# A minibinder against bacteriohemerythrin, swap by swap

The starting design is a 65-residue minibinder, two helices joined by a long loop, and it has no settled predicted position on its target, bacteriohemerythrin from Dechloromonas. Every structure and binding effect here is a computed best guess, and none has been measured.

Target sequence: MTEQVVVPLTGIEEIDQQHTQLVKCLDDLQDYIGSSYGFAAGFTALNTLMDYTRFHFAFEEQLLGQWNYPHLDNHIAEHKAIADDVAALWDGIEAGQEIDEKMVQTIRGWILDHIKAEDLQYANFLADSALP

Starting binder: QLSEKKRKQIVELLKNVRMIEALFFNGDASGFPFPAALFEGITPEQFRRFMRLAAKKYIRILLSQ

Folding the sequences together gives this model.
Amino acid sequence: MTEQVVVPLTGIEEIDQQHTQLVKCLDDLQDYIGSSYGFAAGFTALNTLMDYTRFHFAFEEQLLGQWNYPHLDNHIAEHKAIADDVAALWDGIEAGQEIDEKMVQTIRGWILDHIKAEDLQYANFLADSALP
Amino acid sequence: QLSEKKRKQIVELLKNVRMIEALFFNGDASGFPFPAALFEGITPEQFRRFMRLAAKKYIRILLSQ
Repeated sequence: MTEQVVVPLTGIEEIDQQHTQLVKCLDDLQDYIGSSYGFAAGFTALNTLMDYTRFHFAFEEQLLGQWNYPHLDNHIAEHKAIADDVAALWDGIEAGQEIDEKMVQTIRGWILDHIKAEDLQYANFLADSALP
Repeated sequence: QLSEKKRKQIVELLKNVRMIEALFFNGDASGFPFPAALFEGITPEQFRRFMRLAAKKYIRILLSQ
């Protein structure tokens, strides 16, 4: 993997580090679904990704609350929408849907699109608020 | 339609899943067919879910033969 990051930097160090870790979790999930342990490896990698995503979302919500970010409620709603989409994915897995490359790319899209659309929005707000 | 052989296999799988869950949550993974390290960081709830899903997948394979 090159050092070129698909996800744009916010300029907030802890957030950018967590975004890098999210990309790593997504890449690990991609690699694990192809491994010799099949469903077991995919299942554990998916849960690891979702646990880290939940941590990251909670960190953001706390940080934005401390900053009095005026769009915090919308940001929380977007986090909830992803959580609901993940819950629906788990319903499919319960019904026999495979944890496969298409599912990984779907989850990747949800997380990365959220970062690009919503996380950069609060980063831009903070940069603008430092100006008169 | 289940054959007698398939019914017996499913019953044995369900017994083994329950036994493996009990052993794993009591700290004994020696009878578990996967490396224990694969499940590091997985909660007991997530592991129970894995065992149920793995059993369901095996049963679906048996019924499709």

Each design applies swaps to the best binder so far, called the reference, and is compared with it. Swaps always name binder residues, and target residues are identified as such.

## The loop and helix 2

Basically, L38R+L53V pushes predicted binding downward. The swaps put a charge in the loop and shorten a leucine in helix 2. Neither this design nor the start can be placed reliably, so contacts cannot explain the decline.

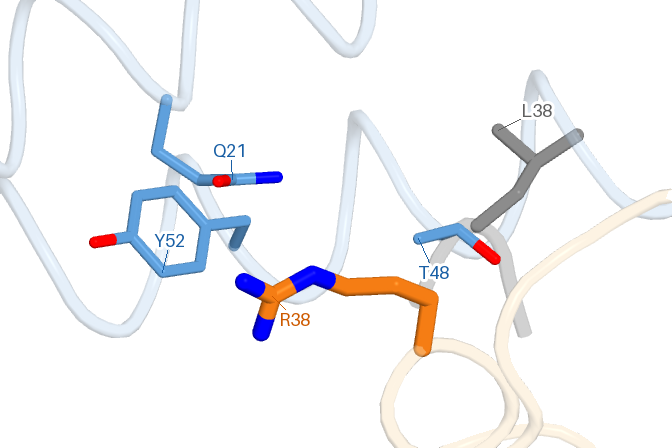
L38R near target Q21, T48 and Y52, with the old binder overlaid on the new pose (old side chain gray, new one orange, target residues blue). Throughout, dashed lines are the polar contacts of just the one model drawn; a bond that most other predictions lack is treated as absent in the text.

The F39M+Q46K design is assessed next, and its modelled binding is weaker than the reference's. The loop trades an aromatic ring for a flexible chain, and helix 2 gains a positive charge. The pose remains uncertain.

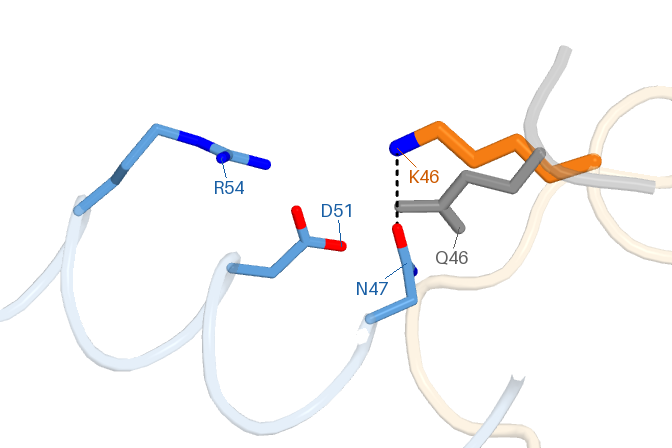
Q46K with target N47, D51 and R54.

For I42H+K57L, the prediction reads as affinity-reducing. A hydrophobic loop residue becomes polar and a helix 2 lysine becomes hydrophobic, again with no dependable contacts to interpret. The start remains the reference.

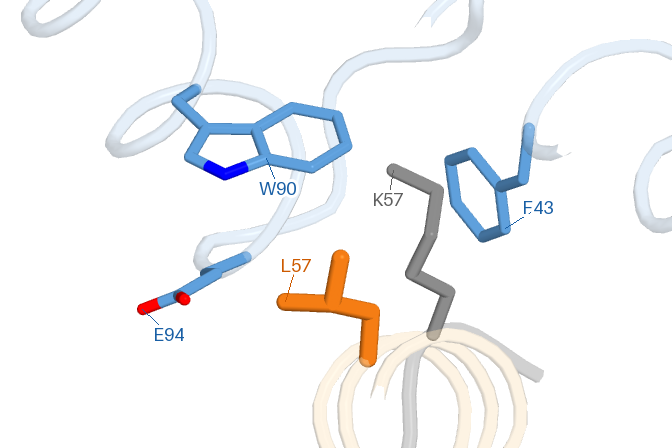
K57L near target F43, W90 and E94, with the old binder overlaid on the new pose.

## Helix 1

Set against the reference, I20M+A22D comes out far better in the prediction. The binder now has a defined pose, with M20 resting against target A40 and F43, while D22 makes no lasting contact. Methionine is longer and more flexible than isoleucine and may fit this hydrophobic patch better, though the two swaps cannot be credited separately. Both carry forward in the new reference.

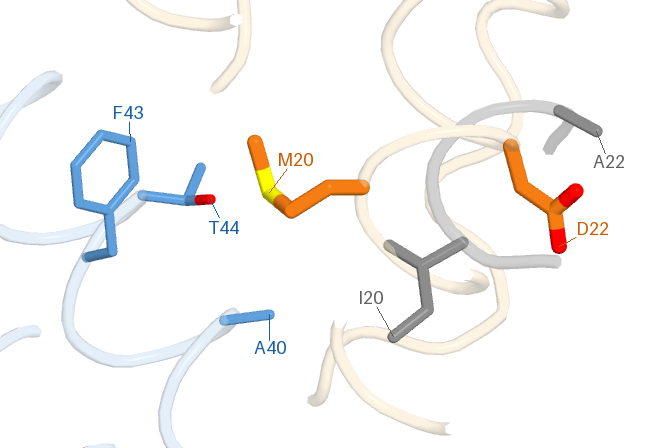
I20M+A22D near target A40, F43 and T44, with the old binder overlaid on the new pose.

## Side chains along the loop and helix 2

Basically, G31S+L38R sends expected binding sharply downward. In the reference, G31 has no steady target partner and L38 only grazes target T48, yet the variant loses its defined pose. Those contacts explain little. Serine may restrict a bend that glycine allows, or arginine may be hard to accommodate.

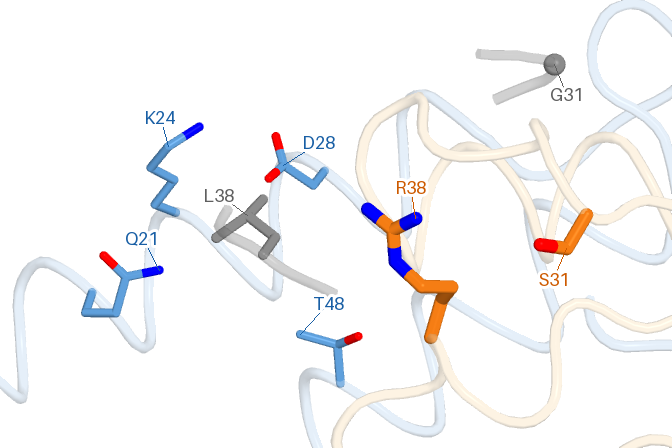
G31S+L38R overlaid on the reference pose, near target Q21, K24, D28 and T48.

With F34N+R52K, computed binding is far weaker than the reference's. F34 had lain against target Y32 and A45, and R52 had formed a salt bridge with target E94. The variant cannot be placed with confidence. Lysine preserves the charge, whereas asparagine gives up a broad hydrophobic surface, making the missing ring the likelier cause.

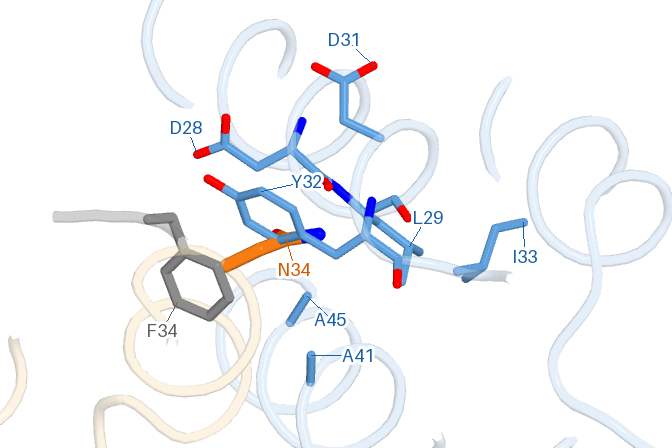
F34N overlaid on the reference pose, with target residues including Y32, A41 and A45.

The forecast for R52Y+R60Q is strongly affinity-reducing. Tyrosine cannot reproduce the R52 salt bridge to target E94. Glutamine is shorter than R60, which had hydrogen-bonded to the backbone of target A95 and leaned on target G96. No clear pose remains, perhaps because two positive charges leave the neighborhood of a target carboxylate.

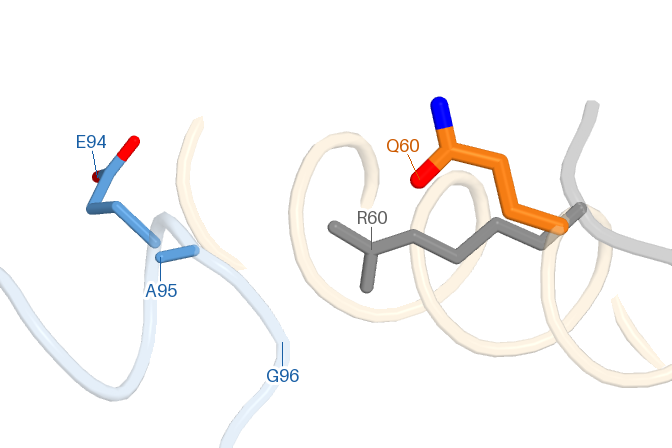
R60Q overlaid on the reference pose, near target E94, A95 and G96.

Compared with the reference, F50I+L53K is predicted to be far worse. F50 had covered target F39, A40 and F43, while L53 had nestled among target F39, F43, I93 and E94. The pose becomes uncertain. Shrinking one side chain and charging the other probably suits this largely hydrophobic surface poorly.

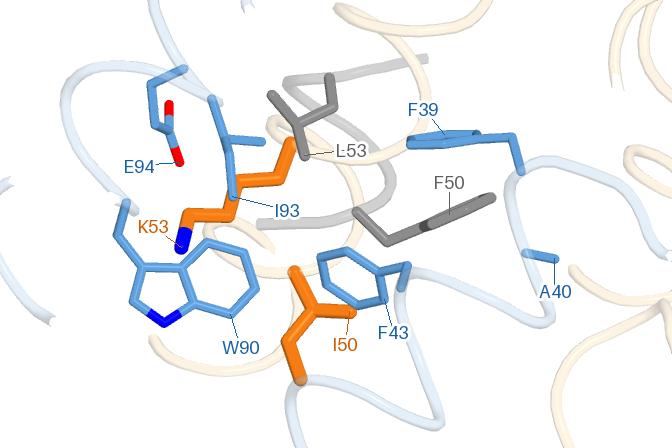
F50I+L53K overlaid on the reference pose, near target F39, A40, F43, W90, I93 and E94.

In essence, F32M+F39H drives modelled binding steeply down. Binder F32 had contacted target A40, A41 and T44, and binder F39 had just brushed target T48. With both phenylalanines replaced, the binder has no reliable placement, possibly because the loop loses packing or shape. The reference is still I20M+A22D.

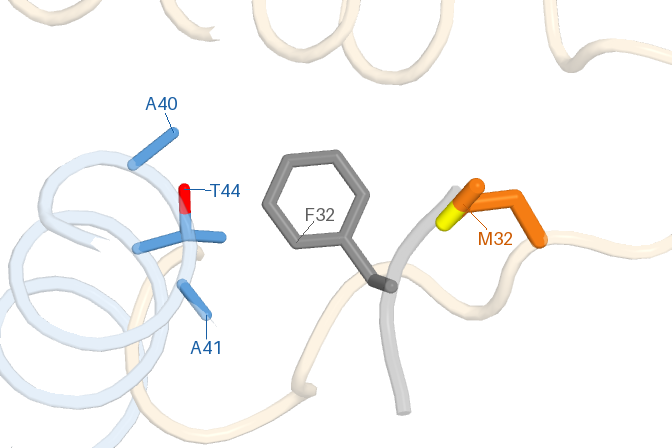
F32M overlaid on the reference pose, near target A40, A41 and T44.

Next comes F32Y+Q46K, whose predicted binding is stronger than the reference's. Y32 lies against target Y37, leaving the patch that F32 occupied. K46 keeps the contact with target N47 and turns a hydrogen bond to target D51 into a salt bridge, a natural pairing for lysine.

Elsewhere, binder L13 gains target F39, and binder N16 meets target Y37 and hydrogen-bonds to the backbone of target S36. Binder P33 leaves target Y32 and A41, and binder R52 loses its salt bridge. Q46K earlier appeared in a weaker design, so its value may depend on the partner swap or an established pose. This design becomes the reference.

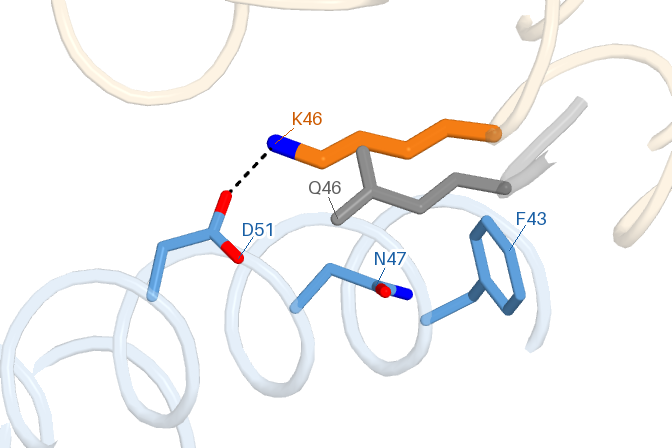
Q46K with target F43, N47 and D51.

## Around the target's aromatic residues

R49A+L53Q is computed to be strongly affinity-reducing. R49 had stretched along target F43 and W90 and paired with target E94, which alanine is too small to do. Glutamine brings a polar amide to the spot where L53 met target F39, F43 and I93. Either change could account for the unsettled pose.

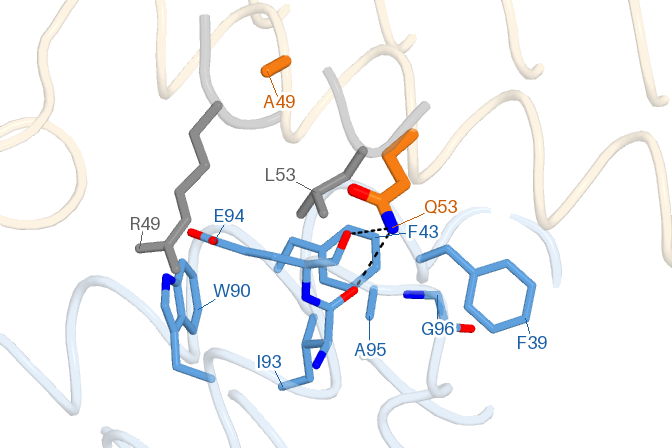
R49A+L53Q with target residues including F39, F43, W90, I93 and E94.

Beside the reference, L38K+L53M fares far worse in the prediction. L38 by now sits against target Y32, A41, T44 and A45, an uncharged patch that probably disfavors lysine. Methionine keeps position 53 hydrophobic but changes its shape. The variant has no trustworthy pose to show which matters more.

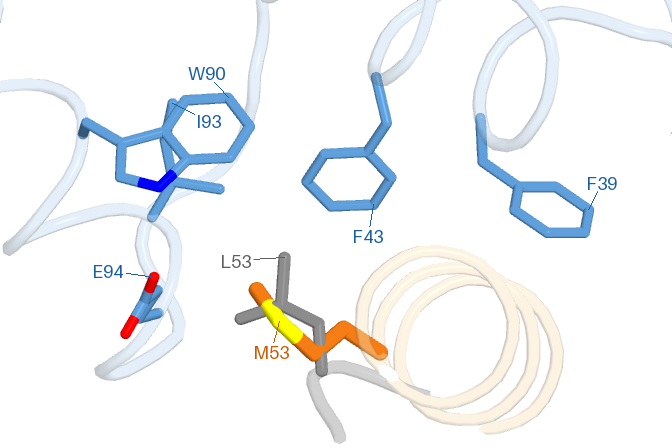
L53M with target F39, F43, W90, I93 and E94.

Basically, M19N+F34I pushes expected binding far downward. M19 had touched target Y37, A40 and A41, and F34 had touched target Y32, Y37 and A41. Both swaps withdraw hydrophobic surface from the same region, which may be why the binder no longer settles there.

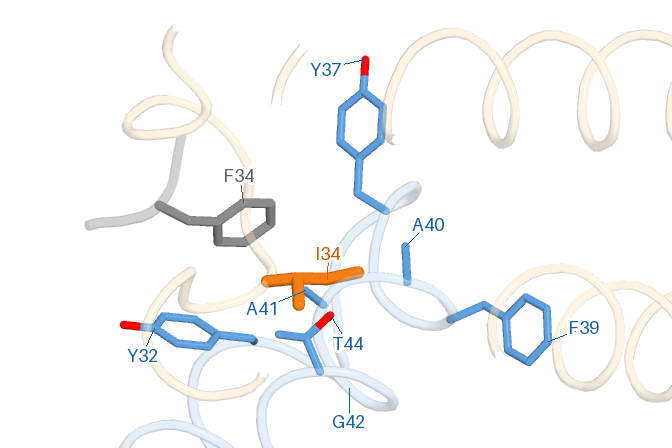
F34I overlaid on the reference pose, with target residues including Y32, Y37 and A41.

For the F34Y+L53E design, modelled binding is much weaker than the reference's, and the pose is unresolved. Tyrosine adds a hydroxyl to the ring that met target Y32, Y37 and A41. Glutamate puts a negative charge among hydrophobic groups and beside target E94. That looks the harsher change, but the hydroxyl cannot be assumed harmless.

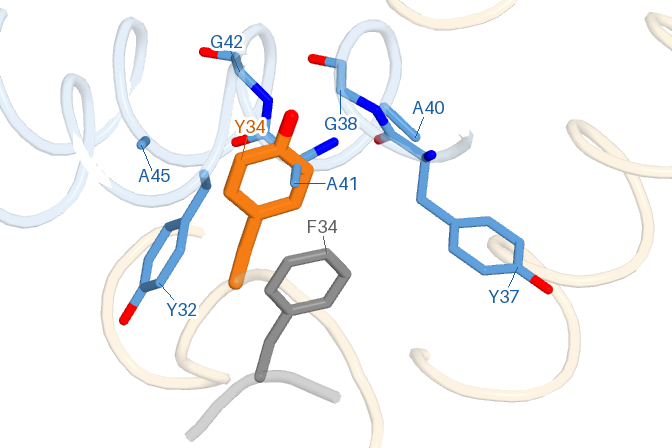
F34Y overlaid on the reference pose, with target residues including Y32, Y37, A41 and A45.

The prediction marks L53M+K56N as strongly affinity-reducing. Asparagine cannot keep the K56 salt bridge to target E94, and methionine again replaces the leucine facing target F39, F43 and I93. No firm pose emerges. Both designs containing L53M fall sharply, hinting that leucine's shape matters, although neither tests it alone.

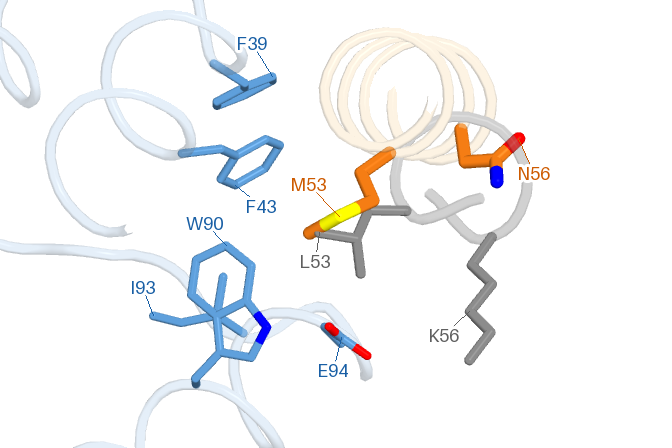
L53M+K56N with target F39, F43, W90, I93 and E94.

## The rim of the interface

Relative to the reference, K15A+L63N is predicted to be better. Position 15 only skims target Y37 before and after, and position 63 has no steady target contact in either form. Elsewhere, binder A54 gains target F39, while binder M20 loses target F43. The direct contacts do not explain the gain. Alanine may stabilize helix 1, and asparagine may suit an exposed site. Both swaps join the reference.

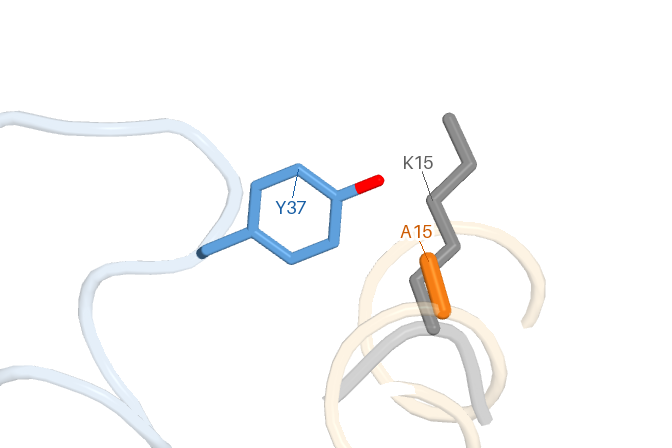
K15A beside target Y37.

## The contact face of helix 2

Put simply, F50L+R60K moves computed binding downward. L50 still reaches target F39, A40 and F43, but K60 only grazes target G96, where arginine had rested against it. Binder M19, F34 and P35 also lose contact with target A41, S35 and Y32, respectively. The smaller side chains appear to preserve the pose with a looser fit.

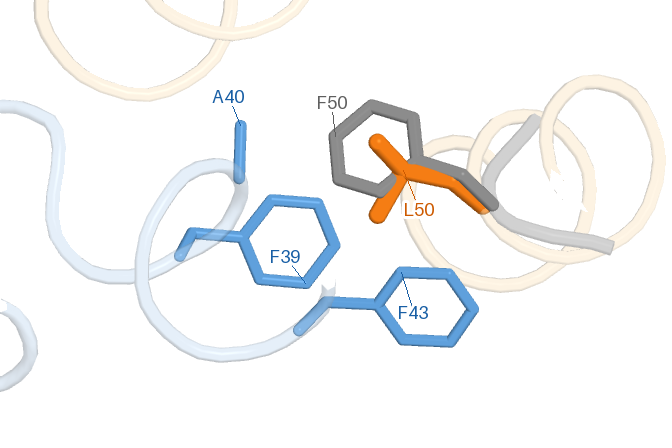
F50L with target F39, A40 and F43.

When K56R+R60Q is assessed, its predicted binding is weaker than the reference's. Like lysine, R56 makes both a salt bridge and a backbone hydrogen bond with target E94. Q60 merely brushes target A95 and G96, and binder F34 loses target S35. Reduced contact at position 60 is a plausible cause, consistent with every design that replaces R60.

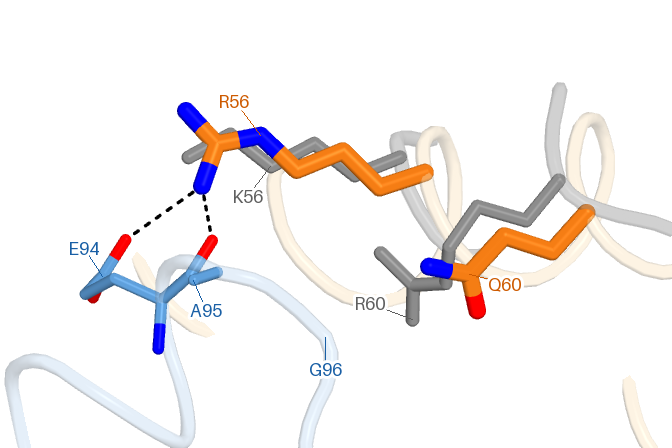
K56R+R60Q with target E94, A95 and G96.

## The whole interface

The best design overall is the one made by K15A+L63N, which also carries I20M+A22D and F32Y+Q46K. It has a confidently modelled interface and is predicted to bind far better than the start.

Final binder: QLSEKKRKQIVELLANVRMMEDLFFNGDASGYPFPAALFEGITPEKFRRFMRLAAKKYIRILNSQ

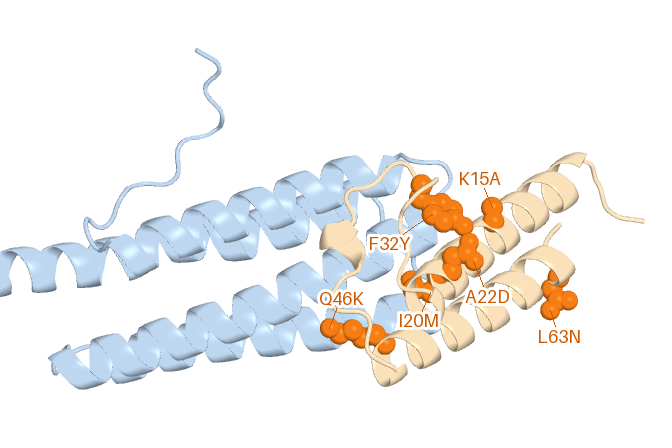
The final complex, with the target pale blue, the binder pale orange and side chains that differ from the start shown as orange spheres.

The predictions favor a hydrophobic center over target F39, A40, F43 and I93, supplied by binder F50 and L53 with help from L13, M20 and A54. Beside it, they favor aromatic and hydrophobic side chains around target Y32, Y37 and A41, here binder M19, Y32, F34 and L38. Binder N16 adds an amide that hydrogen-bonds to the target backbone.

Around that center, the favored pattern is long, positively charged side chains facing target carboxylates. In the final model, binder K46 pairs with target D51, binder R49, R52 and K56 with target E94, and binder K57 with target E98. Arginine is also preferred at position 60, against target G96.

Because the swaps come in pairs, these preferences for single positions are inferences. The predictions argue against polar or charged residues at binder position 53, positive charge at 38, and removal of the charges near target E94. Even conservative replacements of binder F34, F50 and L53 appear only in designs predicted to bind more weakly, so the favored binder keeps their shapes as well as their hydrophobic character.